Mutating an Antibody Fv Against a Clostridial N-Acetyltransferase

The target was an N-acetyltransferase from Clostridia, possibly one domain of a larger protein.

Target sequence: MSAKQIKGRPAGIVYFYLPWRGQKSVELGYWLGKQYWGQGIATRAAKQLCDYAFCTLNINRICASALEANTGSWRVMEKLGMRREGRFVKAIYQDGAFFDDLYYAVLREEYRLT

Starting Fv sequences: VH: QVQLKQSDAELVKPGASVKISCKASGYDFTVGEMHWVKQKPEQGLDWIGYINPRYGTTKYNEKFKDKVTLTADKSSSTASMHLNSLTSEDSAVYFCKRIYNLRFYWGQGTTLTVSS VL: DILMTQSHKFMSTSVGDRVSITCKASQDVINFLAWYQQKPGRSPKVLIYSATYRATGVPDRFTGSGSGTDFTLTISNVQSEDLTDYFCQQGYDEPFTFGVGTKLELK

Backbone model:
């Protein structure tokens, strides 16, 4: 069973990581070129993918993570109705420093659709 | 089958407080949000806020934050809306609603009449 | 707050006609838009979610379209039971505001 992996044009990519295990769980990922930040582009694409995952692919859970410092990224998750389920202290090593990672998720049962 | 059953209509005096309840059955009450909506005749609908029963977390429309308190009792699967300092402007039909498992559910509505 | 404007409070139609009800958001709400039908004395019923998807059990004659700020609910082949109230709601930013509604009446 496969799901759509790549989305986003022309400004970047929004996608699911779909570990093939029969778990009915996916991880939402996205990035945008800096010139497109703050324009709702990631939210628009992510909403479409989440609707598709829940309504068409019968996925049970969508999760996502972002650095705490990347407020734009985790605000997308909150717009989608995802709840913060974890903070992983200094879990990400990047550019010579350690950063907190925020973990968000939403269940099919609780997804707003609207 | 999911059902949301609301408490009976209320007739109350100005200045009083009232509690409107919404009893859920047929699903895991703790999963997701219970939303509340106010409807005045011929004036449309206002979103009041929601509560997440699992965590007790709430969000309120700023318009209602000093009027309304939302609670949830997991043991009875009942969400409640407490309205204080009632005035005639609070006379309305109040609905609980939720989305569960990609389906939409509304309570039957509770009519509140505030009359001197 | 995002203002949801339905420009026509009343619309007249006949059974069998095609009618379009509009809803305009004061800012971009993407596709976070639902359409509701409400009959007198009843709870609202969701017709359309995410701007274009029909809720389970909603007849094919109800079609949602639009994105961003401009949204349309189209009813083809209007039936007598369709002569009631319709309103939109955005789910993009709290508070999740509603349009004031459009009443569909017999011409």
């Amino acid at each position: 069973m496969s799901a759509k992996q790549i989305k986003g044009r022309p400004a970047g990519i929004v996608y699911f990581y779909l570990p093939w295990r029969g778990q009915k769980s996916v991880e939402l990922g996205y990035w945008l070129g800096k010139q497109y930040w703050g324009q709702g582009i990631a939210t628009r694409a992510a909403k479409q993918l989440c609707d598709y995952a829940f309504c068409t692919l019968n996925i049970n859970r969508i999760c996502a993570s972002a650095l705490e410092a990347n407020t734009g990224s985790w605000r997308v998750m909150e717009k989608l109705g995802m709840r913060r389920e974890g903070r992983f202290v200094k879990a990400i090593y990047q550019d010579g420093a350690f950063f907190d990672d925020l973990y968000y998720a939403v269940l099919r049962e609780e997804y707003r659709l609207t | 089958q999911v059902q949301l059953k609301q408490s009976d209509a209320e007739l109350v005096k100005p200045g009083a407080s009232v509690k409107i309840s919404c009893k859920a059955s047929g699903y895991d009450f703790t999963v997701g949000e219970m939303h509340w909506v106010k409807q005045k005749p011929e004036q449309g609908l206002d979103w009041i806020g929601y509560i997440n029963p699992r965590y007790g977390t709430t969000k309120y429309n700023e318009k209602f934050k000093d009027k309304v308190t939302l609670t949830a009792d997991k043991s009875s699967s009942t969400a409640s809306m407490h309205l204080n300092s009632l005035t005639s402007e609070d006379s309305a039909v109040y609905f609980c609603k939720r989305i569960y498992n990609l389906r939409f559910y509304w309570g039957q509505g509770t009519t509140l009449t505030v009359s001197s | 707050d995002i203002l949801m404007t339905q420009s026509h409070k009343f619309m007249s139609t006949s059974v069998g006609d095609r009618v379009s009800i509009t809803c305009k958001a004061s800012q971009d709400v993407i596709n976070f838009l639902a359409w509701y039908q409400q009959k007198p004395g009843r709870s609202p019923k969701v017709l359309i979610y995410s701007a274009t998807y029909r809720a389970t059990g909603v007849p094919d004659r109800f079609t949602g379209s639009g994105s961003g700020t401009d949204f349309t609910l189209t009813i083809s082949n209007v039936q007598s039971e369709d002569l009631t109230d319709y309103f939109c709601q955005q789910g993009y930013d709290e508070p999740f505001t509603f349009g004031v509604g459009t009443k569909l009446e017999l011409k």

Residues are numbered sequentially along each chain. Binder residues are labelled heavy or light, and unlabelled residues belong to the target. The site comprised a helical stretch from T43 to T56, the nearby K79, L80 and R83, and the end of the chain from R108 to T114. It was rich in charged side chains, with nonpolar surface at F54, C55, L80 and L113. All structures and outcomes were computed, and none was measured in a laboratory.

Variant 1. With heavy G32Q/Y100T/F104L and light Y53W, much of the predicted affinity was lost. In the starting Fv, the first working design, heavy Y100 hydrogen-bonded to E109 and heavy F104 lay against L113, while heavy G32 and light Y53 only grazed the target. The variant could not be placed reliably, so no single mutation could be blamed.

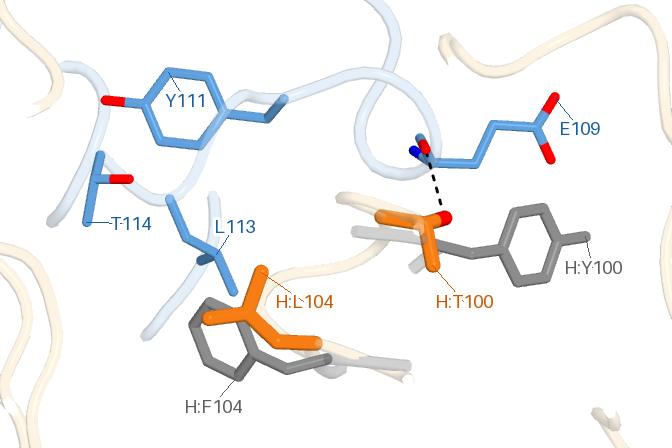
Heavy F104L and Y100T near E109, Y111, L113 and T114, with old side chains gray, new ones orange and target residues blue. Dashes in these pictures mark polar contacts in a single prediction; the text follows the consensus of the predictions, so the two can differ.

Variant 2. Heavy Y55K/N101T compromised the predicted affinity. Heavy Y55 had hydrogen-bonded to R83, and heavy N101 to R108 and the backbone of E109. The new binding mode was uncertain, but lysine might have repelled R83, and threonine might have suited R108 less well.

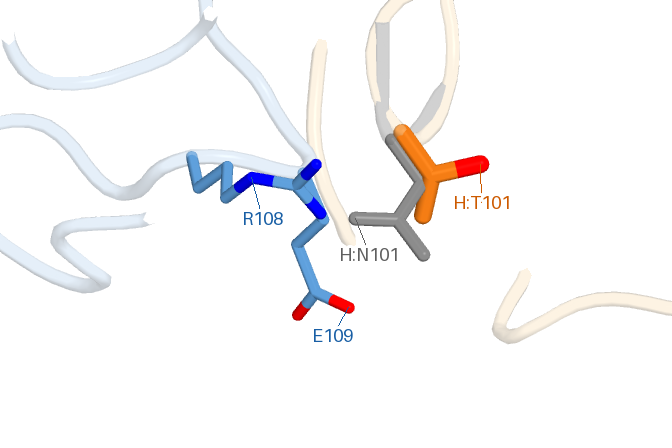
Heavy N101T beside R108 and E109.

Variant 3. For heavy Y55G/I99Y/L102I with light Y49I, predicted affinity was lower than in the working design. Heavy L102 had nestled among F54, C55, R108, Y111 and L113, where even an isomer might fit poorly. However, the contacts of heavy Y55 with R83, heavy I99 with R112 and light Y49 with L113 were also at stake, and no dependable model emerged to separate the effects.

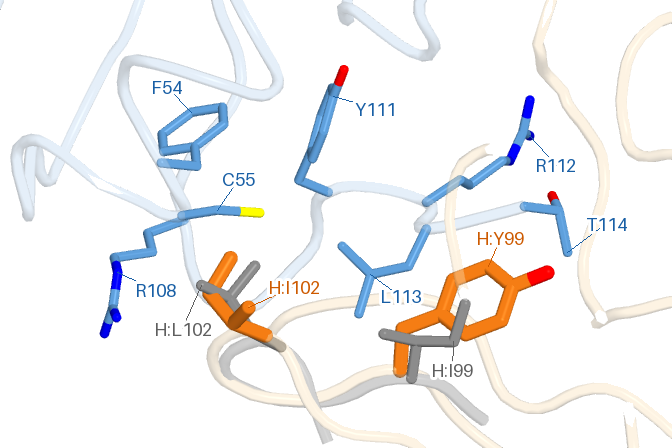
Heavy L102I and I99Y among F54, C55, R108 and Y111 to T114.

Variant 4. As a result of heavy G32Y/E33W/Y55I and light E94D, predicted affinity fell sharply. Tryptophan could not reproduce the salt bridge from heavy E33 to R112, nor isoleucine the hydrogen bond from heavy Y55 to R83. Both were plausible causes, although the variant's position on the target was unresolved.

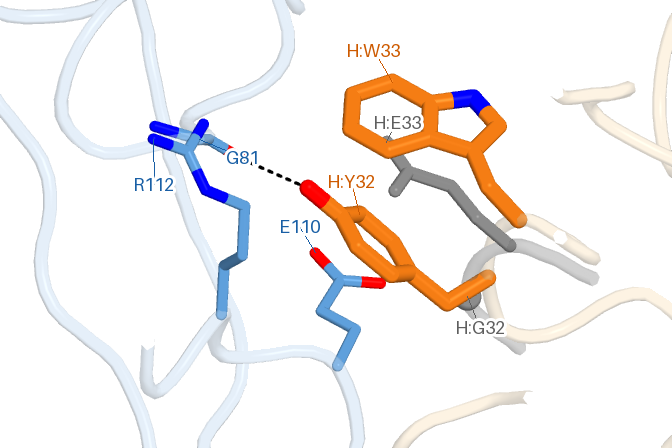
Heavy G32Y and E33W near G81, E110 and R112.

Variant 5. Introducing heavy N52Y/R98Y and light I30R/Y92L greatly weakened predicted binding. The two heavy residues had made only marginal contact, whereas light I30 rested on R44 and light Y92 on K79. No trustworthy complex was obtained, but an arginine beside R44 could have been repelled.

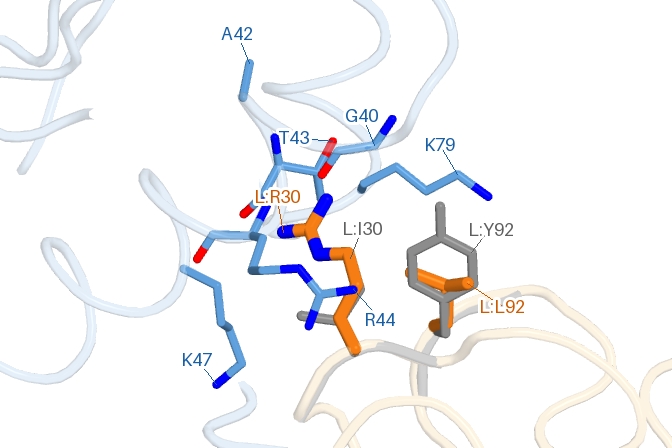
Light I30R and Y92L near T43, R44, K47 and K79, with the variant laid onto the earlier design's pose.

Variant 6. Light I30L/Y92R had a far lower predicted affinity than the working design. The residues facing R44 and K79 were again replaced, and again the placement was uncertain. Exchanging an aromatic ring for a positive charge next to K79 was a possible cause, though the leucine was not tested alone.

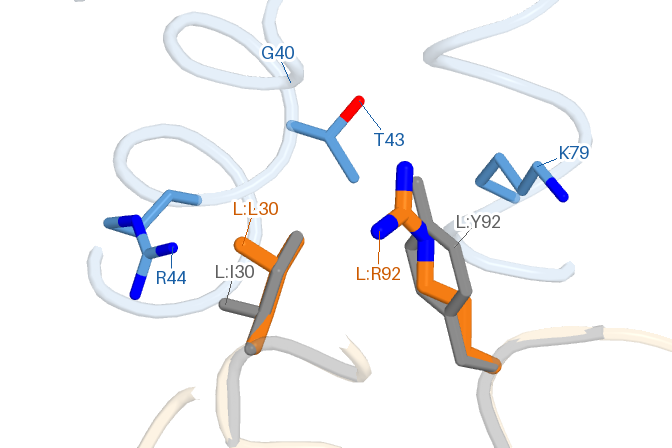
Light I30L and Y92R near G40, T43, R44 and K79, superimposed on the earlier design's pose.

Variant 7. Heavy V31I/I99V/N101G with light Y92Q caused a large loss of predicted affinity. Heavy V31 had touched E109 and E110, and heavy I99 had touched R112. Glycine left heavy 101 no side chain to offer R108, and glutamine removed the ring beside K79. Without a credible model, their contributions remained unknown.

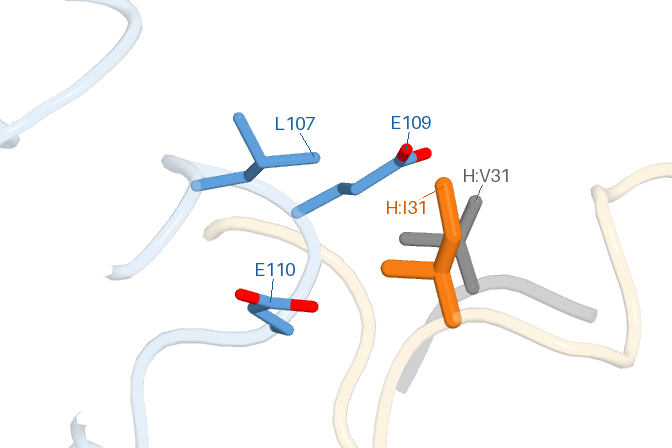
Heavy V31I near L107, E109 and E110.

Variant 8. Heavy Y100S and light Y49V left the predicted affinity about the same. Serine kept the hydrogen bond to E109, and valine still reached L113. Heavy R98 gained a salt bridge to E109, while heavy F104 lost contact with L113. Neither tyrosine ring seemed essential, but the mutations were not retained.

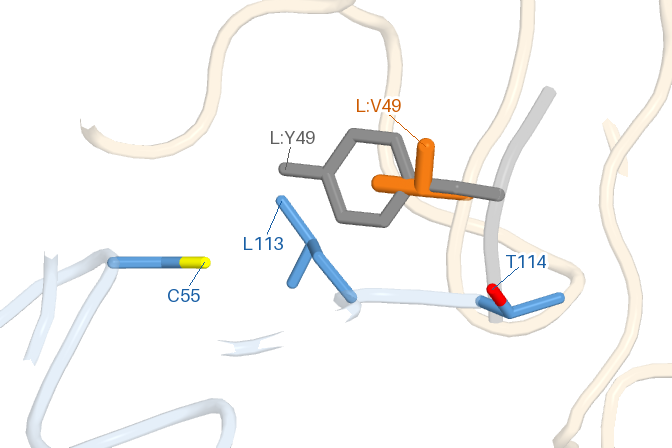
Light Y49V near C55, L113 and T114.

Variant 9. Predicted affinity was higher with light I30A/F96R, and this became the working design. Alanine preserved the contact with R44. Light F96 had only brushed R112, whereas arginine hydrogen-bonded to the backbone of T114. That bond, with new contacts from heavy I99 to L113 and heavy F104 to T114, may have outweighed the like charge now close to R112.

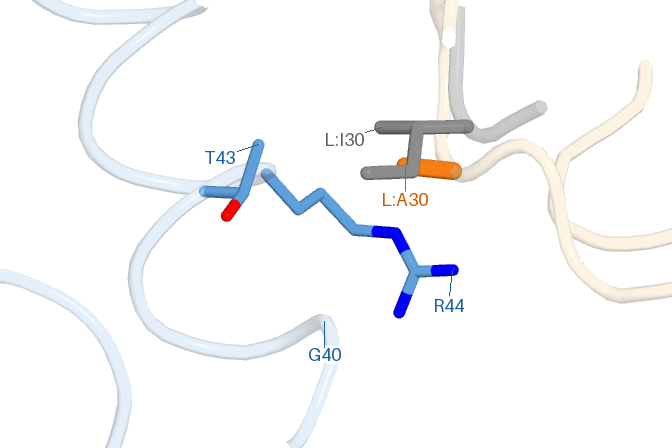
Light I30A beside G40, T43 and R44.

Variant 10. Through heavy Y50W/N101D, predicted affinity was neither gained nor lost to any clear extent. Aspartate turned the hydrogen bond with R108 into a salt bridge and kept the backbone bond to E109, but tryptophan gave up the hydrogen bond from heavy Y50 to R112. The effects may have cancelled, and the working design stayed unchanged.

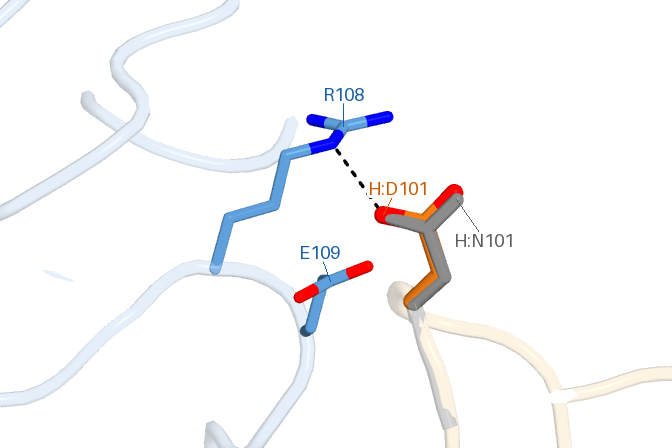
Heavy N101D beside R108 and E109.

Variant 11. Heavy Y50W/N101D combined with light F32W/Y49F improved the predicted affinity, and all four were carried forward. Since the heavy pair alone had been neutral, the gain probably depended on the light pair. Light W32 kept the contacts with T43 and K47 and reached L80 in place of K79, while light F49 touched C55 as well as L113. A larger ring at one position and a less polar ring at the other may have covered these nonpolar surfaces better.

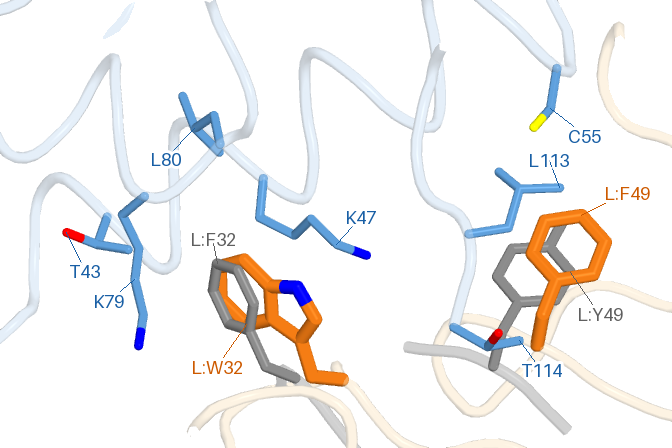
Light F32W and Y49F among T43, K47, C55, K79, L80, L113 and T114.

Variant 12. Heavy F104Y with light D93N showed higher predicted affinity and became the working design. Heavy Y104 stayed against L113 but left T114, and light N93 replaced a salt bridge to K79 with a hydrogen bond. These changes did not readily explain the gain. Adjustments nearby may have helped, as light W32 met T114 and light S50 bonded to the backbone of L113.

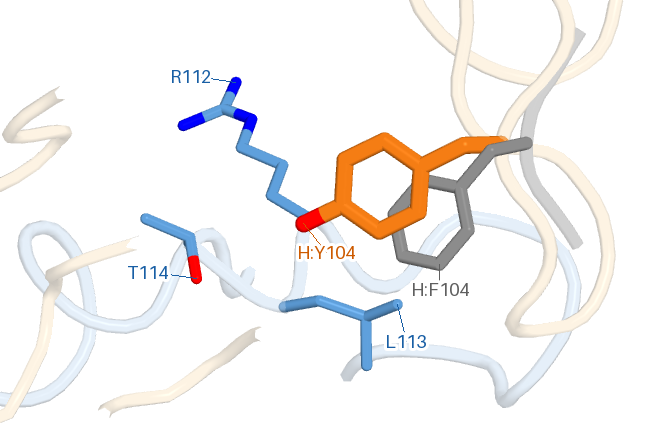
Heavy F104Y near R112, L113 and T114.

Variant 13. Light D28G/R96K brought a loss of predicted affinity and was set aside. Glycine abolished the salt bridge to R44, and lysine, shorter than arginine, failed to keep the hydrogen bond to the T114 backbone. Light N31 also lost its bonds to K47 and D51. Either mutation could have been responsible.

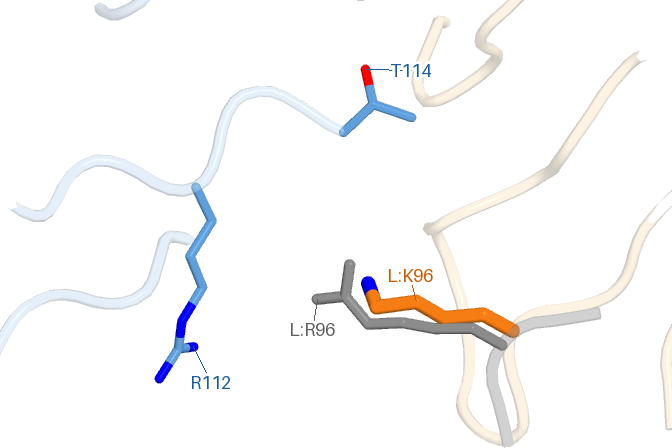
Light R96K near R112 and T114.

Variant 14. Heavy L102G with light Y92D/N93D/R96F severely compromised the predicted affinity. Glycine all but emptied the niche that leucine had filled, and phenylalanine lost the bond to T114. Light D92 formed a salt bridge with K79, but light D93 scarcely reached that lysine, and heavy E33 lost its bridge to R112. The new ion pair apparently could not repay these losses.

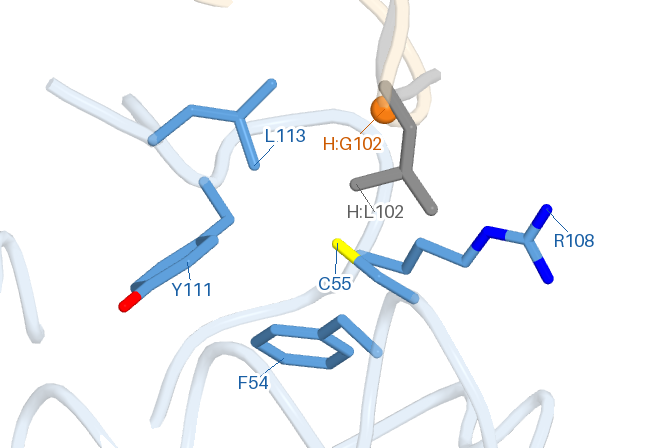
Heavy L102G among F54, C55, R108, Y111 and L113.

Variant 15. For light F49Y/S50D, predicted affinity was lower than in the working design. Tyrosine kept the contacts with C55 and L113, which cast suspicion on the aspartate. Light S50 had hydrogen-bonded to both K47 and D51, whereas light D50 paired with K47 but pressed a like charge against D51. A neutral hydroxyl probably suited these oppositely charged neighbours better.

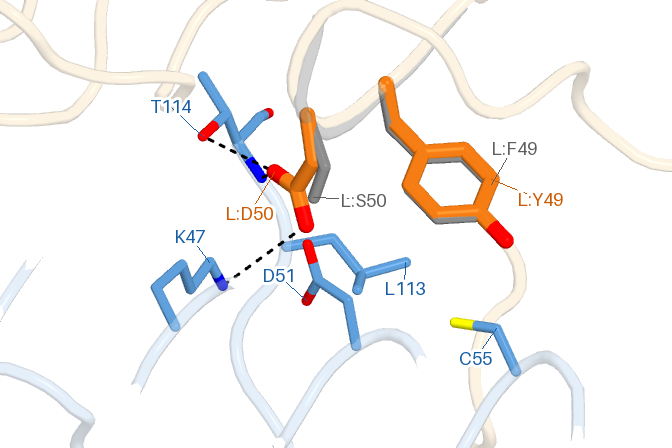
Light S50D and F49Y near K47, D51, C55, L113 and T114.

The best design was variant 12, carrying heavy Y50W/N101D/F104Y and light I30A/F32W/Y49F/D93N/F96R. Its interface was modelled with confidence, and its predicted affinity far exceeded that of the starting Fv.

Final Fv sequences: VH: QVQLKQSDAELVKPGASVKISCKASGYDFTVGEMHWVKQKPEQGLDWIGWINPRYGTTKYNEKFKDKVTLTADKSSSTASMHLNSLTSEDSAVYFCKRIYDLRYYWGQGTTLTVSS VL: DILMTQSHKFMSTSVGDRVSITCKASQDVANWLAWYQQKPGRSPKVLIFSATYRATGVPDRFTGSGSGTDFTLTISNVQSEDLTDYFCQQGYNEPRTFGVGTKLELK

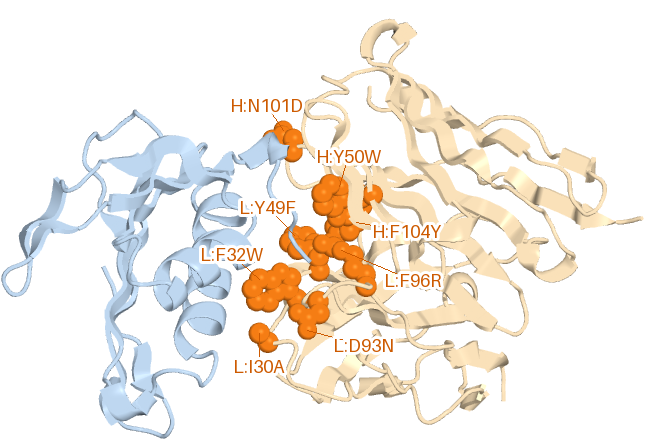
The final complex, with the target pale blue, the binder pale orange and side chains that differ from the start as orange spheres.

The predictions favored nonpolar coverage of the region around C55 and L113, with leucine at heavy 102 and aromatic rings at heavy 104 and light 49, plus tryptophan at light 32 reaching L80. Around these, they favored acids facing the target's arginines: heavy E33 for R112, light D28 for R44, and heavy D101 for R108, where asparagine also served. Arginine at light 96 held the T114 backbone, alanine sufficed at light 30, and neutral polar residues at light 31 and 50 bridged K47 and D51. Light Y92 and N93 engaged K79.

The predictions argued against an acid beside D51, added positive charge facing R44, K79 or R83, and replacement of heavy L102 or light Y92. Because every mutation was made in combination with others, these preferences remained inferences.